# Reading the interface of a minibinder for a DUF1987 protein

The target is a DUF1987 domain-containing protein from Flavobacteriales, and the sequence shown may be just one domain of it.

Target: MDKLIIEETAQTPFINFDGKSGEMIIRGRSIPEDADQFWLPVLSWFESFMLSPTNTVTIQLDLEYFNISSSKRILFLLYKLNELSEAGSQVKVVWYYKKSDVDMYEVGQDYAYMVKVPFEFVVCKELELADL

The starting design is a 79-residue minibinder: GDNMTKEELIKKVNEILEKLENGEEITIKEFLFGSMVYLKYGAEKNPEYRKLLIKYLLSDDTDTEKAAFLLRLFRKSIQ

The site is largely helical. One stretch of the target, from F66 to K80, mixes nonpolar side chains with the basic K72 and R73. Another, from D103 to K116, mixes them with acidic groups. All structures and outcomes here are computed rather than measured, with each predicted complex judged at its binding interface.

Each mutant is made from the running best and compared with it, beginning with the starting design.

## 1. Position 61

The binder's loop residue D61 rests against target S69 and hydrogen-bonds to it. What follows from changing D to A at position 61?

Result: The mutant ranks far lower and is dropped. The model cannot place it reliably on the target. Alanine has no side-chain hydrogen bond to offer, so the aspartate probably helps anchor this loop.

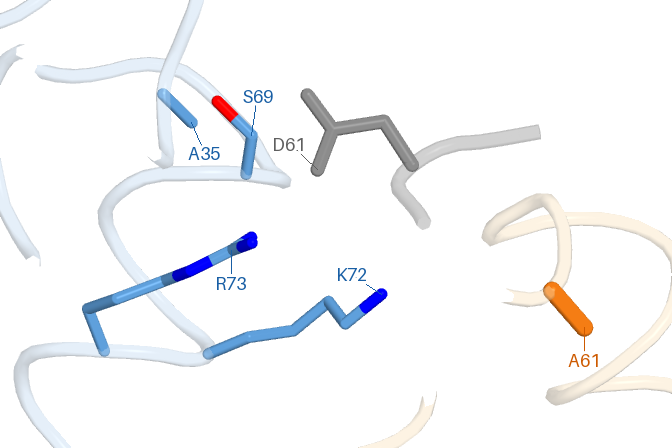
D to A at binder position 61 near target S69, K72 and R73, overlaid on the earlier pose, with the old side chain gray, the new one orange and target residues blue. The close-ups each come from a single predicted structure, whose polar contacts are dashed; the description keeps to bonds found in a majority of the models.

## 2. Positions 36 and 59

M36, in the binder's helix 2, lies against target Y113 and M114, while its loop residue S59 makes backbone hydrogen bonds to target K72 and R73. How does M to W at position 36 fare together with S to W at position 59?

Result: This is a far poorer predicted binder, with no dependable pose, and neither change is kept. Either large ring could crowd the interface, but their effects cannot be separated.

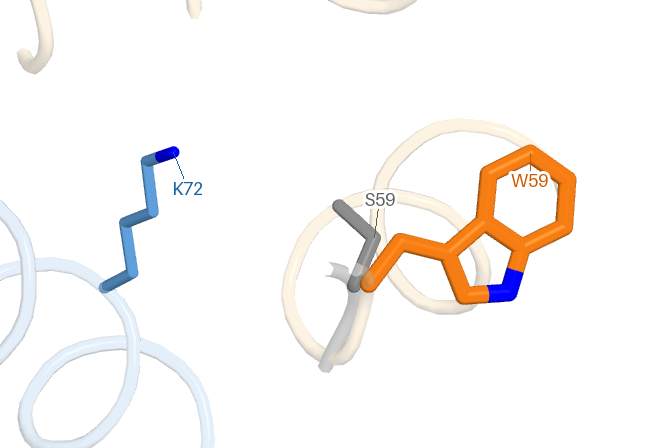
S to W at binder position 59, with target K72.

## 3. Position 57

L57, in the binder's helix 3, nestles among target K72, L75 and F76. What does L to Y at position 57 do?

Result: The modelled interface deteriorates sharply, leaving the pose uncertain, so leucine stays. Tyrosine's long, rigid side chain may not fit a space that suits a compact aliphatic one.

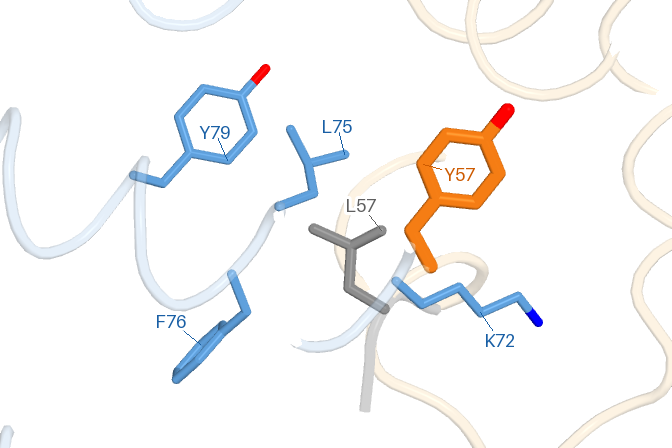
L to Y at binder position 57, with target K72, L75, F76 and Y79.

## 4. Position 28

I28, in the binder's helix 2, contacts target F66, I68, S71 and V107. What happens with I to N at position 28?

Result: By the model, the mutant is much less likely to bind, and it is discarded. Asparagine hydrogen-bonds to the backbone of target F66, but the packing is gone, and binder F31 also loses target I68. A polar bond seems a poor substitute for covering this mostly nonpolar patch.

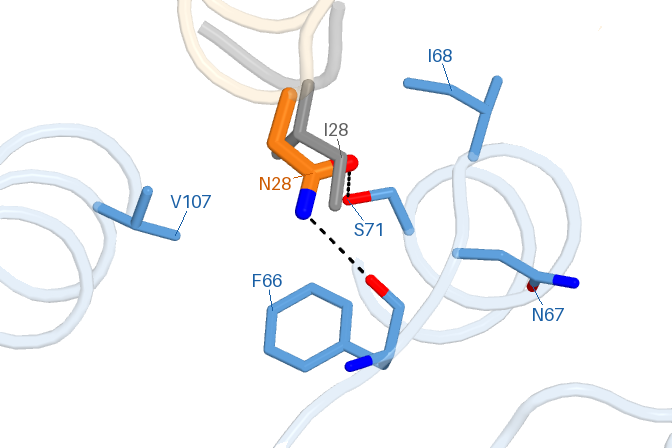
I to N at binder position 28, with target F66, N67, I68, S71 and V107.

## 5. Position 58

L58, in the binder's helix 3, leans on target F76. How does L to Y at position 58 compare?

Result: It ranks lower and is not kept. Tyrosine reaches target L40 and L43 as well as F76, and binder D61 gains a salt bridge with target K72. However, binder D60 now sits near target D36, and repulsion between these acids may outweigh the gains.

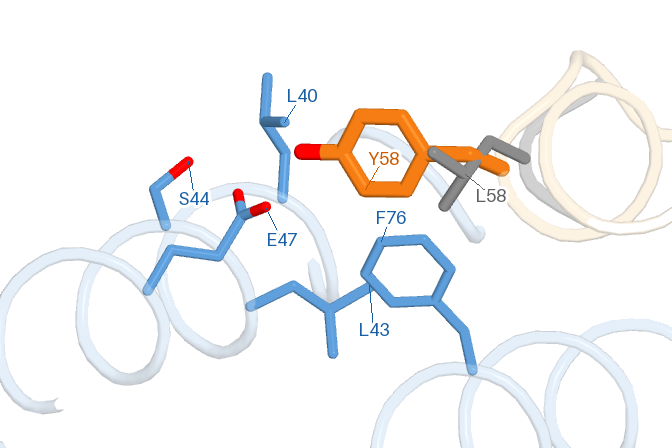
L to Y at binder position 58, with target L40, L43 and F76.

## 6. Positions 27 and 58

The binder's loop residue T27 only grazes target I68, and its L58 rests on target F76. What comes of T to D at position 27 combined with L to Y at position 58?

Result: The pair makes a much poorer predicted binder, with no reliable placement, and is set aside. The tyrosine alone cost less, so the aspartate probably adds to the damage, perhaps by bringing charge beside nonpolar target I68.

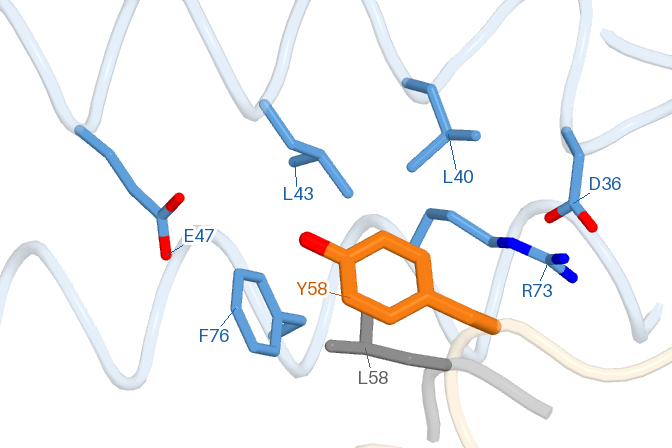
L to Y at binder position 58, with target L40, L43, R73 and F76.

## 7. Position 39

L39, in the binder's helix 2, sits against target Y79. What is the effect of L to S at position 39?

Result: The modelled interface improves, and this mutant becomes the running best. Serine hydrogen-bonds to target Y79, and binder L57 now packs against that tyrosine too. The smaller side chain may leave room for the ring to settle against helix 3 while giving it a polar partner.

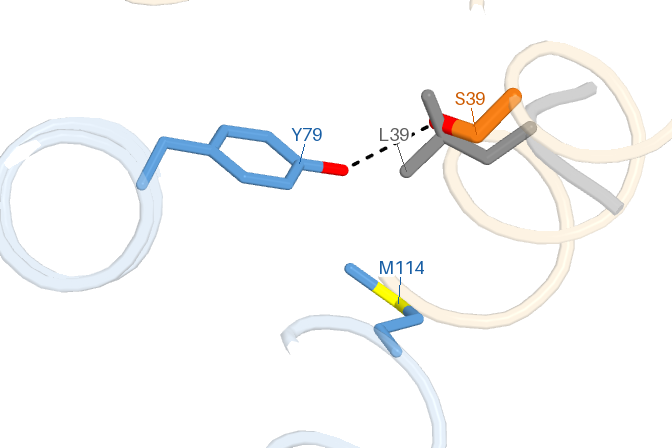
L to S at binder position 39, with target Y79 and M114.

## 8. Position 59

In the running best, binder S59 makes backbone hydrogen bonds to target K72 and R73, and a further hydrogen bond to K72. How does S to T at position 59 fare?

Result: The mutant is less likely to bind, by the model, so serine remains. Threonine keeps the same bonds, although binder R50 loses a salt bridge with target E83. The local contacts do not explain the decline.

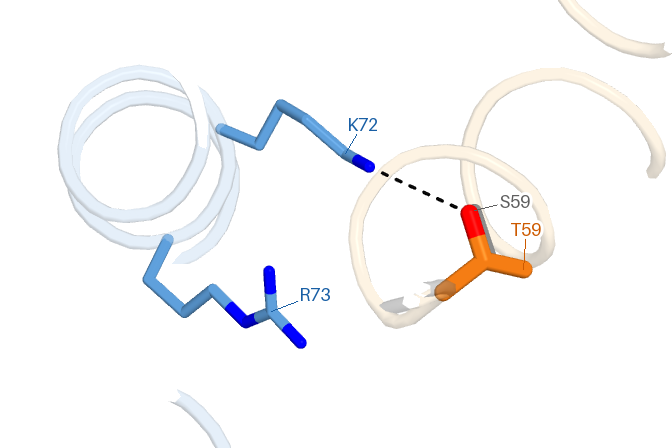
S to T at binder position 59, with target K72 and R73.

## 9. Position 58

Binder L58 now has a backbone hydrogen bond to target R73 besides its contact with target F76. What does L to S at position 58 bring?

Result: It ranks lower and is dropped. Serine still touches target F76, but the bond to R73 disappears, as does a hydrogen bond from binder S59 to target K72. Binder D60 also approaches the like-charged target D36. Leucine may be the right size to hold the following loop in position.

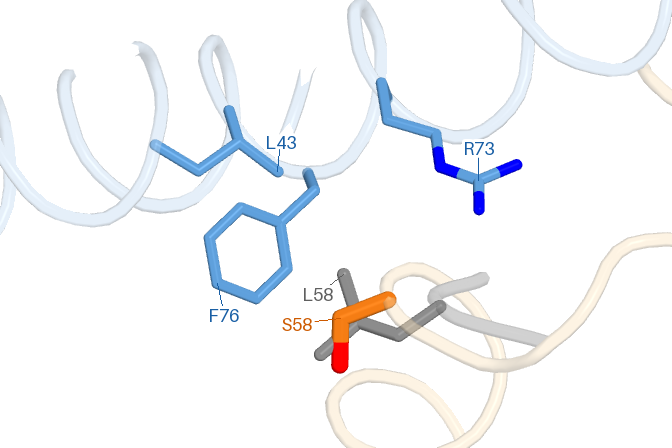
L to S at binder position 58, with target L43, R73 and F76.

## 10. Position 57

Binder L57 is surrounded by target K72, L75, F76 and Y79. What happens with L to W at position 57?

Result: The modelled interface deteriorates greatly, and the change is rejected. Tryptophan merely brushes target K72. Binder Y56 and L58 lose their packing, and binder R50 its salt bridge. As with tyrosine, a bulky ring apparently keeps helix 3 from seating.

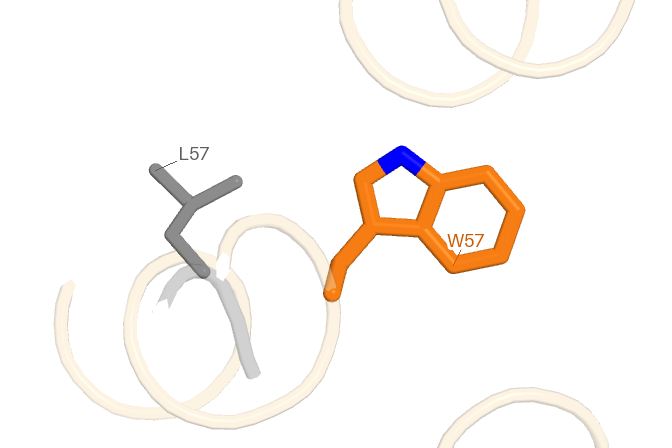
L to W at binder position 57, with the old binder superimposed on the new pose.

## 11. Position 56

Y56, in the binder's helix 3, lies against target K72. How does Y to N at position 56 compare?

Result: This is a far poorer predicted binder, so tyrosine stays. Asparagine hardly reaches target K72, and binder S59 loses hydrogen bonds to target K72 and R73. A new salt bridge between binder D60 and target R73 does not compensate. The ring probably steadies the lysine's long side chain for the neighbouring loop.

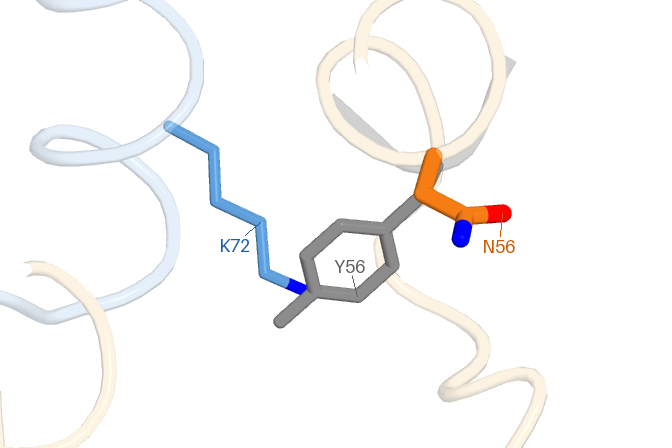
Y to N at binder position 56, with target K72.

## 12. Position 29

K29, in the binder's helix 2, forms salt bridges with target D103 and E106. What follows from K to L at position 29?

Result: The model finds the mutant far less likely to bind and settles on no trustworthy pose, so lysine is retained. Leucine cannot pair with carboxylates, which suggests that this acidic patch needs a positive partner.

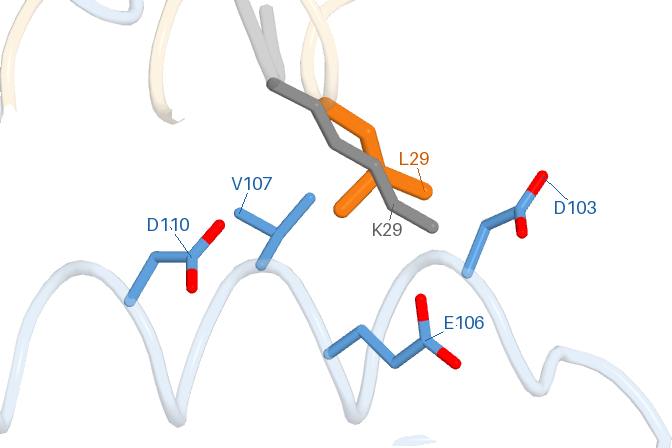
K to L at binder position 29, with target D103, E106, V107 and D110.

## 13. Position 36

Binder M36 spans target Y113 and M114. What is the effect of M to N at position 36?

Result: The mutant ranks lower and is not carried forward. Asparagine keeps the contact with target M114 but loses Y113. Methionine's flexible, nonpolar chain seems better able to reach both.

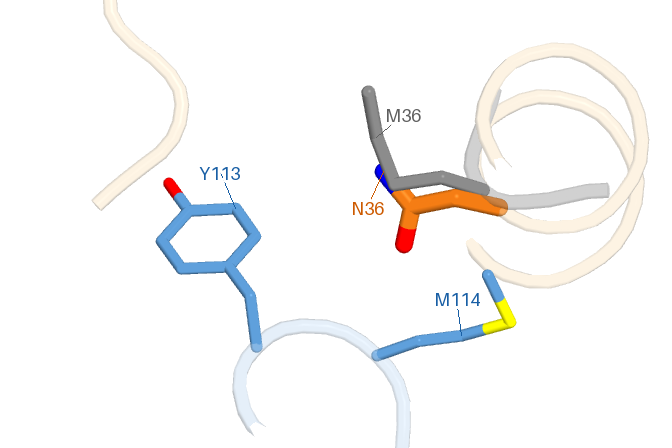
M to N at binder position 36, with target Y113 and M114.

## 14. Positions 50 and 54

In the binder's helix 3, R50 forms a salt bridge with target E83, and I54 touches target F76. What comes of R to L at position 50 together with I to M at position 54?

Result: The mutant is a better predicted binder, and both changes enter the running best. The salt bridge is gone, but leucine packs against target Y79, and methionine stretches across target F76, Y79 and K80. Broader nonpolar coverage is a plausible reason, though neither change can be credited alone.

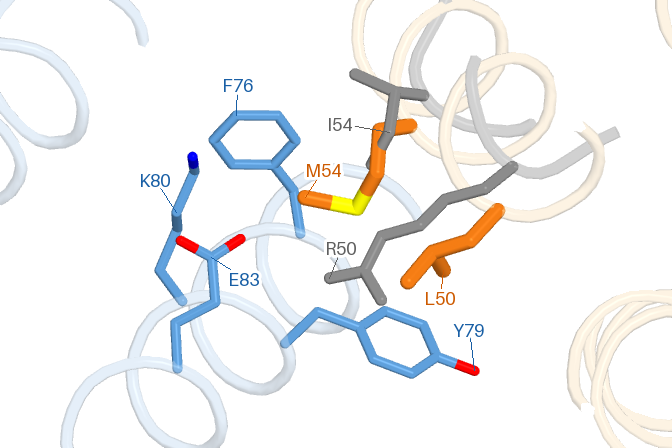
R to L at binder position 50 and I to M at position 54, with target F76, Y79, K80 and E83.

## 15. Positions 58 and 59

Binder L58 contacts target F76 and R73, and binder S59 hydrogen-bonds to target K72 and R73. How does L to S at position 58 fare alongside S to T at position 59?

Result: The modelled interface deteriorates, and neither change is kept. Both positions lose their backbone bonds to target R73, and binder L50 comes away from target Y79. Each change was unfavorable alone earlier, and together they may loosen this end of helix 3.

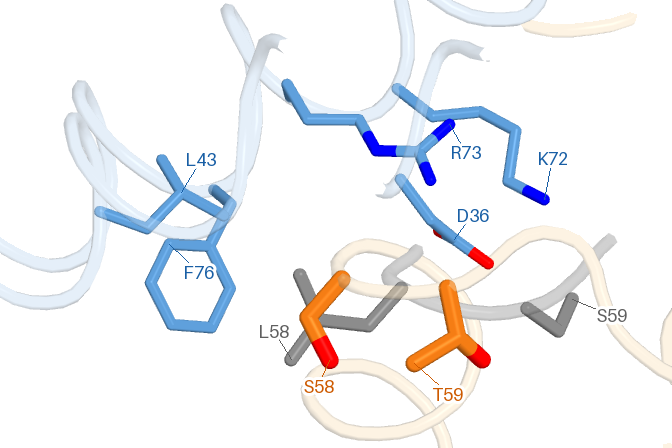
L to S at binder position 58 and S to T at position 59, with target K72, R73 and F76.

## 16. Positions 58 and 63

Binder L58 engages target F76 and R73, whereas the binder's loop residue D63 has no lasting target contact. What does L to S at position 58 do when paired with D to S at position 63?

Result: The mutant is less likely to bind, by the model, and is set aside. Position 63 still makes no stable contact, while position 58 again loses its bond to target R73. The change at 58 is the likelier cause.

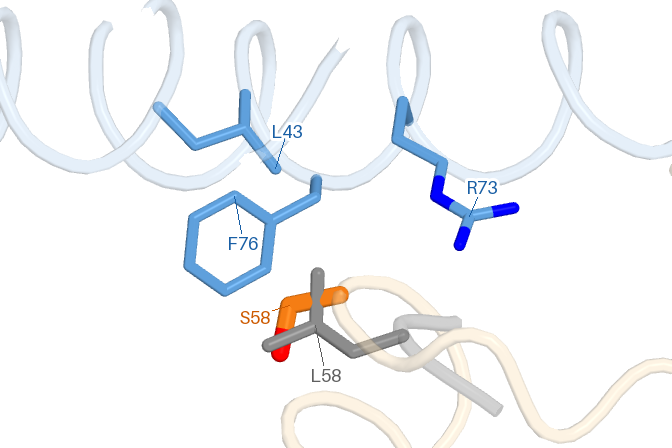
L to S at binder position 58, with target L43, R73 and F76.

## 17. Position 58

With L50 and M54 in the binder, its L58 still rests on target F76 and bonds to target R73. What does L to S at position 58 do alone in this setting?

Result: It ranks lower, and leucine stays. The bond to target R73 goes, binder S59 loses a hydrogen bond to target K72, and binder L50 leaves target Y79. This change alone could therefore account for the decline in the two preceding mutants.

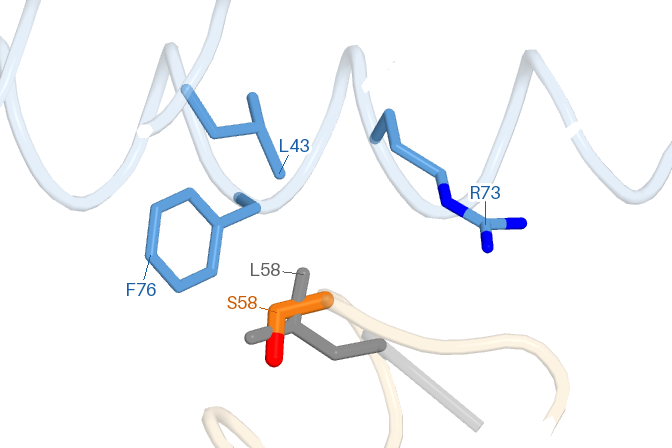
L to S at binder position 58, with target L43, R73 and F76.

## The best design

The overall best is mutant 14, carrying L to S at position 39, R to L at position 50 and I to M at position 54. It ranks far higher than the starting design, and its interface is predicted with confidence.

Its sequence: GDNMTKEELIKKVNEILEKLENGEEITIKEFLFGSMVYSKYGAEKNPEYLKLLMKYLLSDDTDTEKAAFLLRLFRKSIQ

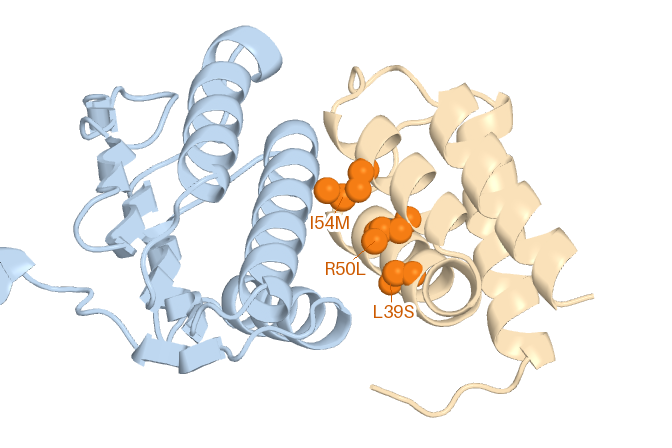
The whole final complex, with the target pale blue, the binder pale orange and the side chains that differ from the start as orange spheres.

## What this target wants

Along the binder's helix 2, the predictions favor nonpolar packing with a well-placed charge: isoleucine at 28 against target F66 and I68, lysine at 29 facing target E106, and methionine at 36 across target Y113 and M114. Binder F31 and L32 add packing, though neither was varied. Serine is preferred to leucine at 39, possibly for its small size, since its hydrogen bond to target Y79 does not persist in the best design.

Along helix 3, they favor leucines at 57 and 58 against target F76, tyrosine at 56 against target K72, and the pairing of leucine at 50 with methionine at 54 around target Y79. The following loop does best with serine at 59 and aspartate at 61, which in the best design both engage target K72 and R73.

The predictions argue against large aromatic rings at 57, tyrosine or serine at 58, threonine at 59, asparagine at 28, 36 or 56, and uncharged replacements such as leucine at 29 or alanine at 61. New contacts alone are no assurance of a better predicted binder, especially when they come at the cost of nonpolar packing or the loop's hydrogen bonds.